# Mutations at the interface of a minibinder and a fish CARD protein

The binder covers a largely helical, polar surface of a CARD domain-containing protein from teleost fish, with arginines on one part and an aspartate and a glutamine on another. All structures and effects on binding described here are computed predictions, not measurements.

Target sequence: MADKQLATVRAQFVNRVTKPVLKQLLDDLLEDRVLNDEEQETVVQENSMRADQARSLIDMVRRKGPTASEKLLSRLKERDPGLFDQLGLRSDPQPAQPV

Starting minibinder, 89 residues: SRRKMKKKLLKELEKELKNLPDNIPDVVNLLMELSEYMSEKEKRKLILKVGKKILKDEKEAKKFVKAFMKDPQKALHEMYDYLDKKKQQ

On binder helix 2, Pro25 rests against target Asn15, Arg16, Thr18 and Arg50, and Asp26 forms a salt bridge with target Arg50. On binder helix 5, His77 lies against target Gly82 and Leu83 and hydrogen-bonds to target Asp80 and Gln86, the latter through backbone. Binder Asp81 also bonds to that glutamine, while binder Tyr80 and Asp84 meet target Arg16 through packing and a salt bridge, respectively.

Each variant is made from and compared with the reference, the best design so far.

## The starting contacts on helices 2 and 5

If H77N, D81N and D84E are tested together, they should come out far behind the reference. No reliable bound arrangement emerges. The original residues bond to target Asp80, Gln86 and Arg16, so changing their reach or charge at once may unsettle helix 5.

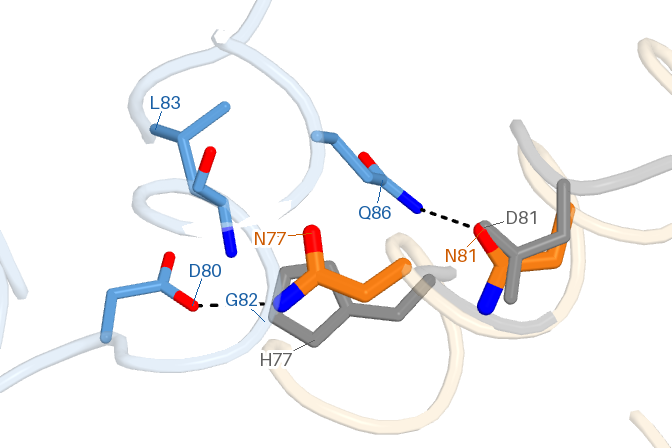
H77N and D81N near target Asp80, Gly82, Leu83 and Gln86, with old side chains gray, new ones orange and target residues blue. Each close-up shows one of several predicted models, with close polar atoms joined by dashes; a bond that most other predictions lack is treated as absent in the text.

The binding prediction for D22N, N29F and L76I is essentially no change, and the reference stays. Binder Asn22, in a loop, hydrogen-bonds to target Asn15, which the aspartate only grazed. Binder Phe29 finds no steady partner, and Ile76 loses a faint contact with target Thr18. An added hydrogen bond evidently need not improve the whole.

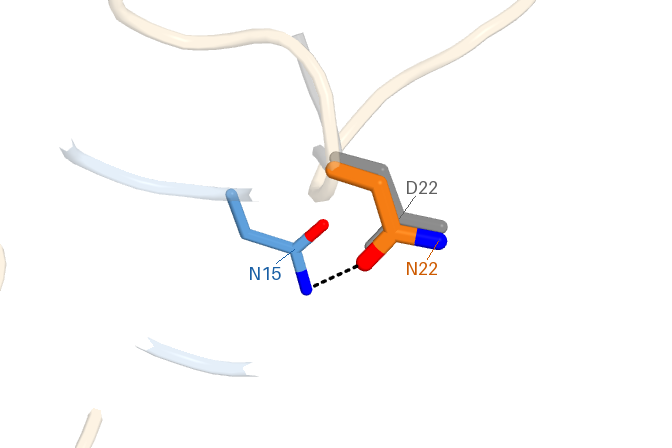
D22N beside target Asn15.

With P25W and L76N, predicted binding gets much worse, and the binder's placement becomes uncertain. Binder Pro25 sat among target Asn15, Arg16, Thr18 and Arg50, where tryptophan may be too bulky. The polar replacement for binder Leu76 could also contribute.

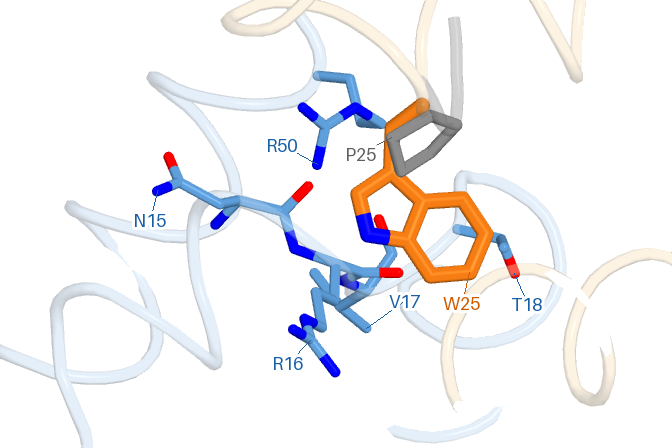
P25W laid onto the earlier design's pose, near target Asn15, Arg16, Thr18 and Arg50.

A variant carrying D26E, L76Y and Y80F is expected to fall behind the reference. Its contacts cannot be assigned reliably. Glutamate keeps the charge that paired with target Arg50 but lengthens the side chain, phenylalanine removes a hydroxyl from the ring against target Arg16, and tyrosine adds bulk near target Thr18. Any of these could matter.

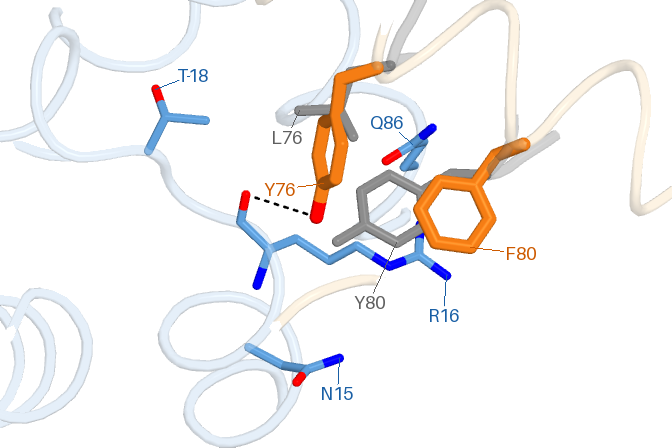
L76Y and Y80F near target Asn15, Arg16, Thr18 and Gln86.

The computed result for D22N with H77N is a gain, and this variant becomes the reference. Binder Asn22 settles against target Asn15. Binder Asn77 keeps the histidine's bonds to target Asp80 and Gln86 but leaves Leu83, while binder Gln73 gains a hydrogen bond to target Asp80. The new contacts may outweigh the lost packing, although neither mutation is tested alone.

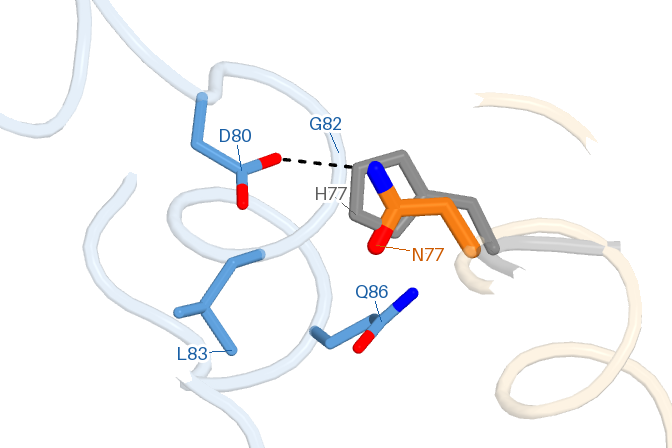
H77N beside target Asp80, Gly82, Leu83 and Gln86.

## Helix 5 and the loop before helix 2

For N22T with D84N, modelled binding drops sharply, leaving no dependable picture of the complex. Binder Asn22 lay against target Asn15, and binder Asp84 paired with target Arg16. A neutral amide cannot preserve that salt bridge, a plausible cost, though the branched threonine in the loop may share responsibility.

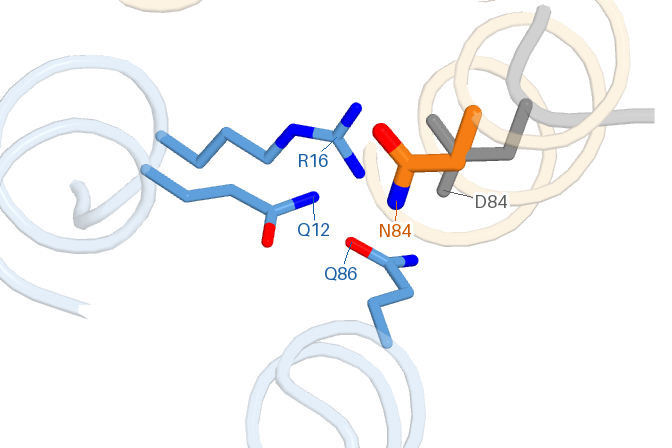
D84N laid onto the earlier design's pose, near target Gln12, Arg16 and Gln86.

If Y80L and D81Y are tested, they should trail the reference by a wide margin. The binder has no well-defined position. Leucine removes the flat ring that lay against target Arg16 and Gln86, while tyrosine replaces a short hydrogen-bonding partner of that glutamine. A ring one position along apparently does not compensate.

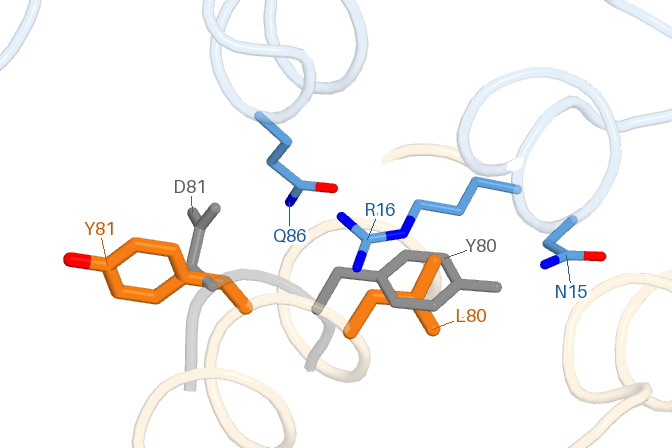
Y80L and D81Y near target Asn15, Arg16 and Gln86.

The prediction for Q73Y with L76Y is a large loss, with no trustworthy bound structure. Binder Gln73 hydrogen-bonded to target Thr18 and Asp80, whereas binder Leu76 only brushed the surface. Two rings about a helical turn apart may crowd the interface, or the glutamine's bonds may be missed.

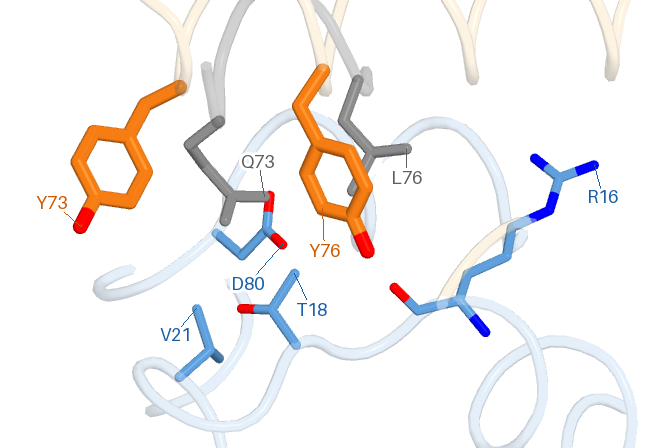
Q73Y and L76Y laid onto the earlier design's pose, near target Arg16, Thr18, Val21 and Asp80.

## Helix 2 and the surface around target Arg50

With P25A, N29S and Q73S, predicted binding improves, and all three pass into the new reference. Binder Ala25 retains the proline's contacts with target Arg16 and Arg50 but gives up Asn15 and Thr18. Binder Ser29 hydrogen-bonds to the backbone of target Lys19, where asparagine had no steady contact, and binder Met32 now reaches target Pro20. Binder Ser73 loses the glutamine's hydrogen bonds. Together, the smaller side chains may let helix 2 sit better against the target.

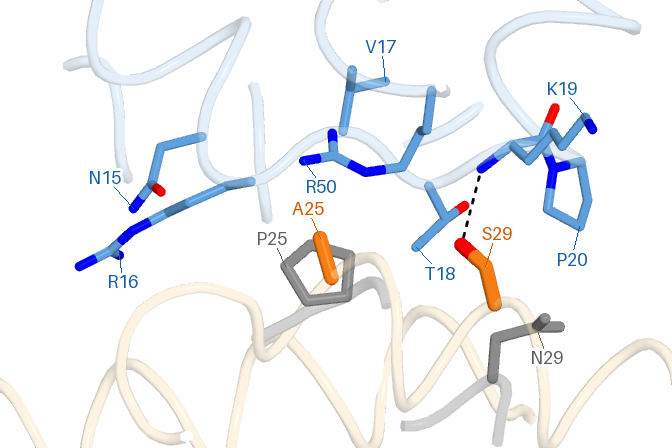
P25A and N29S beside target Asn15 through Pro20 and Arg50.

The combination of A25P, G51A and N77H is expected to finish far behind the reference. Binder Pro25 touches the same target arginines as alanine did, and position 51 on helix 3 still has no steady contact. Binder His77 keeps the bond to target Asp80 and adds packing against Leu83. These contacts do not explain the loss.

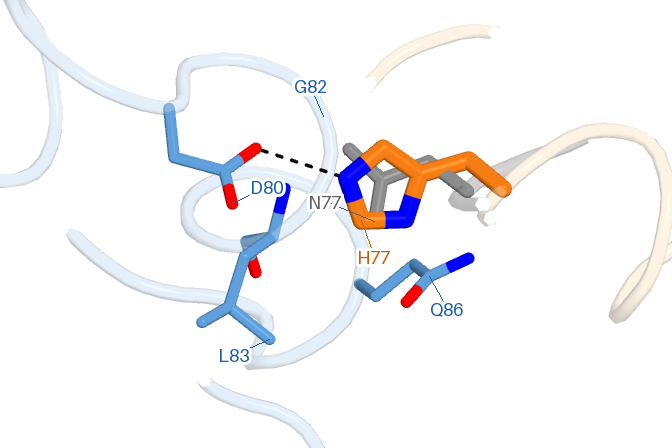
N77H beside target Asp80, Gly82, Leu83 and Gln86.

The computed result for D26Y, M32F and N77H is a large loss. Binder Tyr26 only skims target Arg50, where aspartate formed a salt bridge, and binder Phe32 keeps the methionine's contact with target Pro20 but loses Thr18. Binder His77 again reaches target Leu83, so the cost probably lies on helix 2.

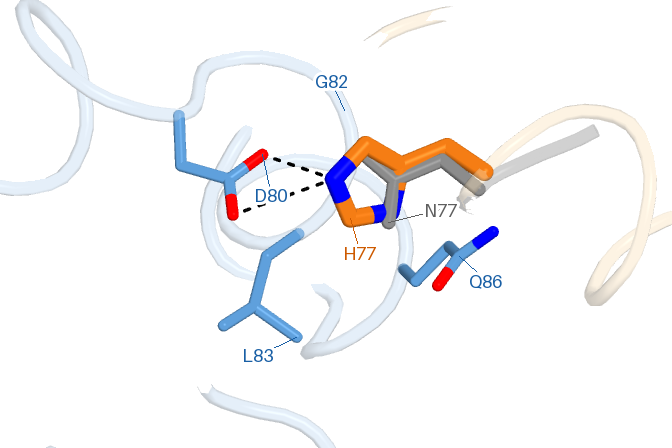
N77H in this variant, with target Asp80, Gly82, Leu83 and Gln86.

When it comes to A25Y, D26F and S73E, modelled binding gets much worse, and no convincing complex forms. Large rings replace the alanine and aspartate against target Arg50, removing its charged partner. Glutamate may also be repelled by target Asp80, which binder Ser73 lightly touched.

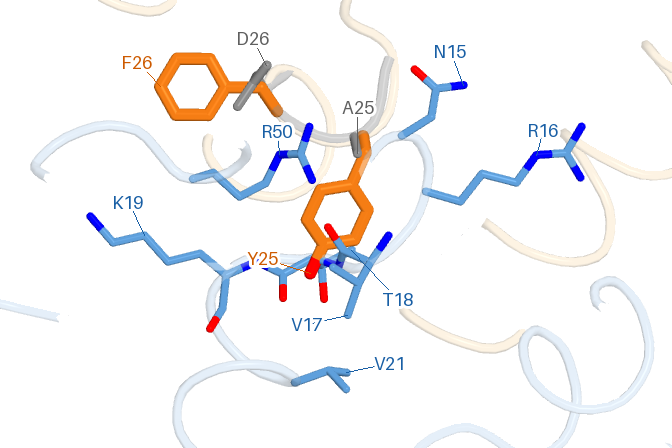
A25Y and D26F laid onto the earlier design's pose, with target residues including Arg16, Thr18 and Arg50.

If S29M, M32L and D84E are tested, they should fall far short of the reference. The new contacts are uncertain. Methionine lacks the serine hydroxyl suited to the backbone of target Lys19, branched leucine may fit target Thr18 and Pro20 less well, and glutamate may misplace the charge that meets target Arg16.

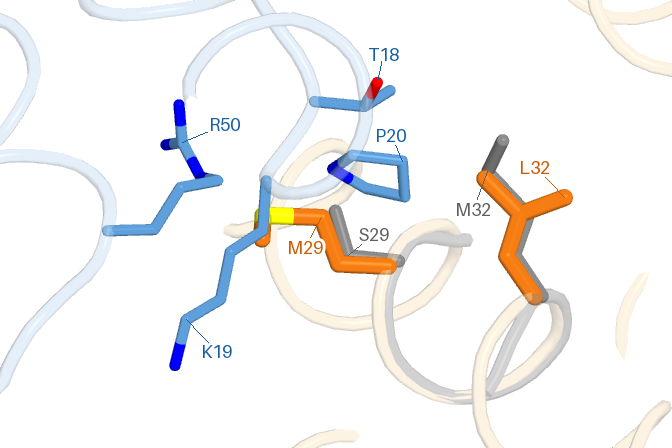
S29M and M32L laid onto the earlier design's pose, near target Thr18, Lys19, Pro20 and Arg50.

## Both helices around target Arg16

The binding prediction for N19K, L76Y and N77H is a gain, making this variant the reference. Where leucine made only glancing contact, binder Tyr76 lies against target Arg16 and Thr18 and hydrogen-bonds to the arginine's backbone. Binder His77 adds contact with target Leu83 and further bonding to Gln86. The binder's own Lys19, on helix 1, has no steady target contact, like the asparagine before it. Both L76Y and N77H appeared in earlier losing variants, so their value seems to depend on the surrounding residues.

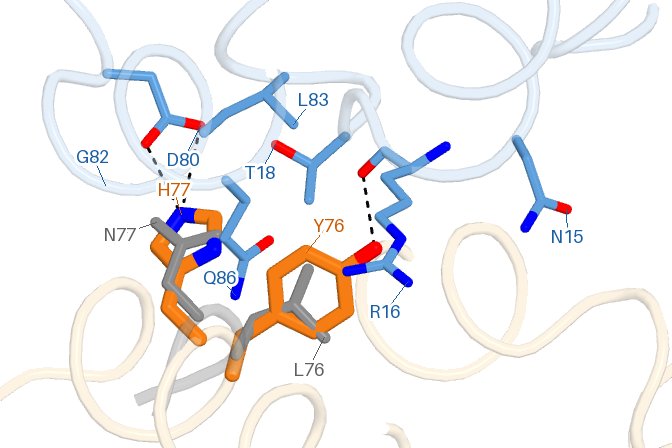
N77H and L76Y with target residues including Arg16, Thr18, Asp80, Leu83 and Gln86.

With A25P, S29D and Y76V, predicted binding weakens. Binder Asp29 loses the serine's bond to the backbone of target Lys19, and binder Val76 keeps none of the tyrosine's contacts. Packing against target Pro20 and Leu83 also disappears. Binder Pro25 regains target Asn15 and Thr18, and binder Asn22 bonds to that asparagine, but such gains apparently fail to compensate.

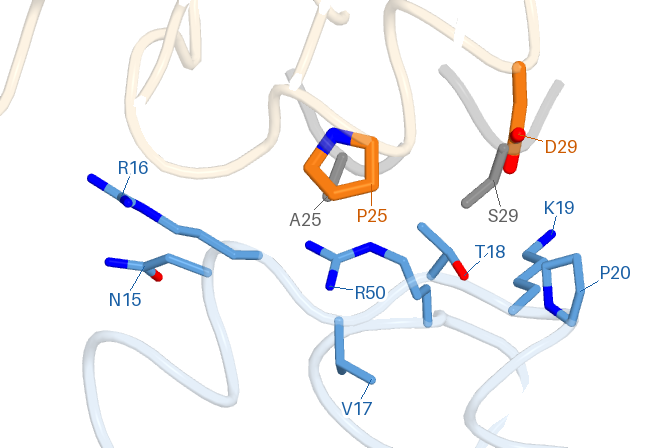
A25P and S29D beside target Asn15 through Pro20 and Arg50.

A variant with H77N and Y80M is expected to land far behind the reference, and it cannot be placed reliably on the target. Asparagine at binder position 77 belonged to an earlier improvement, which casts suspicion on losing the ring against target Arg16. However, the histidine's contacts with target Leu83 and Gln86 may matter more in this background.

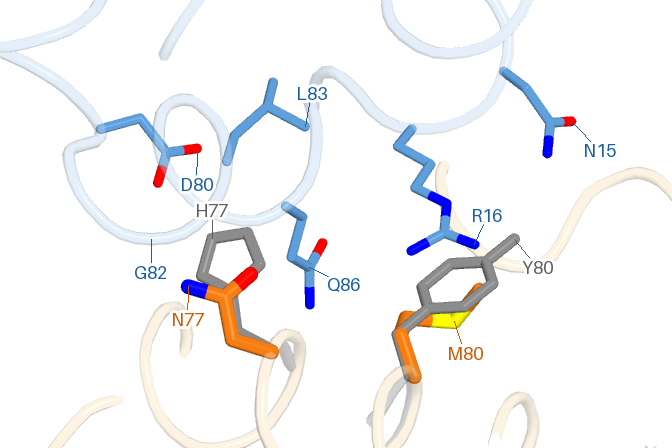
H77N and Y80M laid onto the earlier design's pose, near target Arg16, Asp80, Leu83 and Gln86.

The computed result for D26F with S29P is a large loss, with the bound geometry unresolved. Phenylalanine cannot form the salt bridge to target Arg50. Proline has no hydroxyl to offer the backbone of target Lys19 and may also distort helix 2.

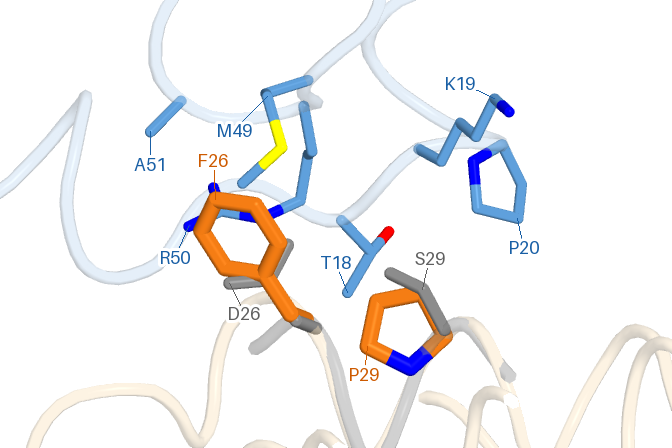
S29P and D26F laid onto the earlier design's pose, with target residues including Lys19, Pro20 and Arg50.

For A25N, Y80T and D84W, modelled binding gets much worse, and the binder's position is again uncertain. All three original residues touched target Arg16. Replacing a small nonpolar group, a packing ring and a negative charge together probably removes much of that arginine's support.

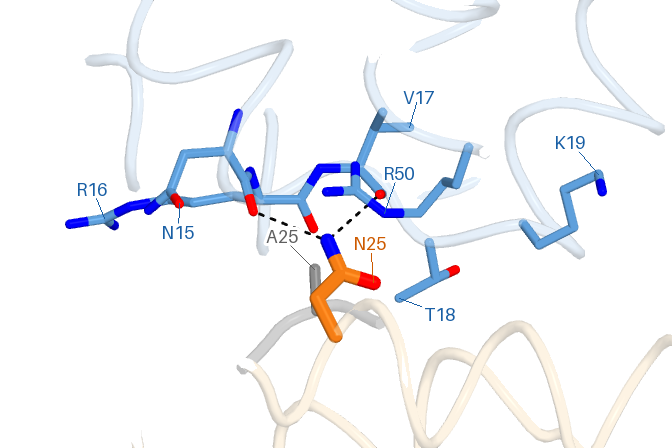
A25N beside target Asn15 through Lys19 and Arg50.

## The whole interface

The best design is the reference established by N19K, L76Y and N77H. It differs from the start by N19K, D22N, P25A, N29S, Q73S and L76Y, with binder His77 restored. Its interface is modelled confidently, and it is predicted to bind far better than the starting design.

Final sequence: SRRKMKKKLLKELEKELKKLPNNIADVVSLLMELSEYMSEKEKRKLILKVGKKILKDEKEAKKFVKAFMKDPSKAYHEMYDYLDKKKQQ

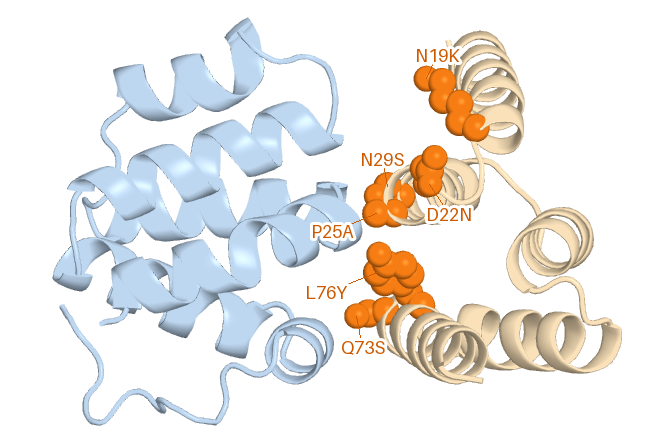
The final complex, with the target pale blue, the binder pale orange and side chains that differ from the start as orange spheres.

Because mutations come in groups, preferences at single positions are inferences. On binder helix 5, the predictions favor surrounding target Arg16 with Tyr76 for packing and a backbone hydrogen bond, Tyr80 for an aromatic surface, and Asp84 for a salt bridge. Binder position 77 suits a hydrogen-bonding partner for target Asp80, histidine in the final setting and asparagine in an earlier one, while binder Asp81 serves target Gln86.

On binder helix 2, the predictions favor a small Ala25, an acidic Asp26 facing target Arg50, the Ser29 hydroxyl at the backbone of target Lys19, and a flexible Met32 over target Thr18 and Pro20. They disfavor variants that put aromatic rings at binder positions 25 or 26, replace Ser29 or Tyr80, or lengthen or neutralize the aspartates that meet the target's arginines.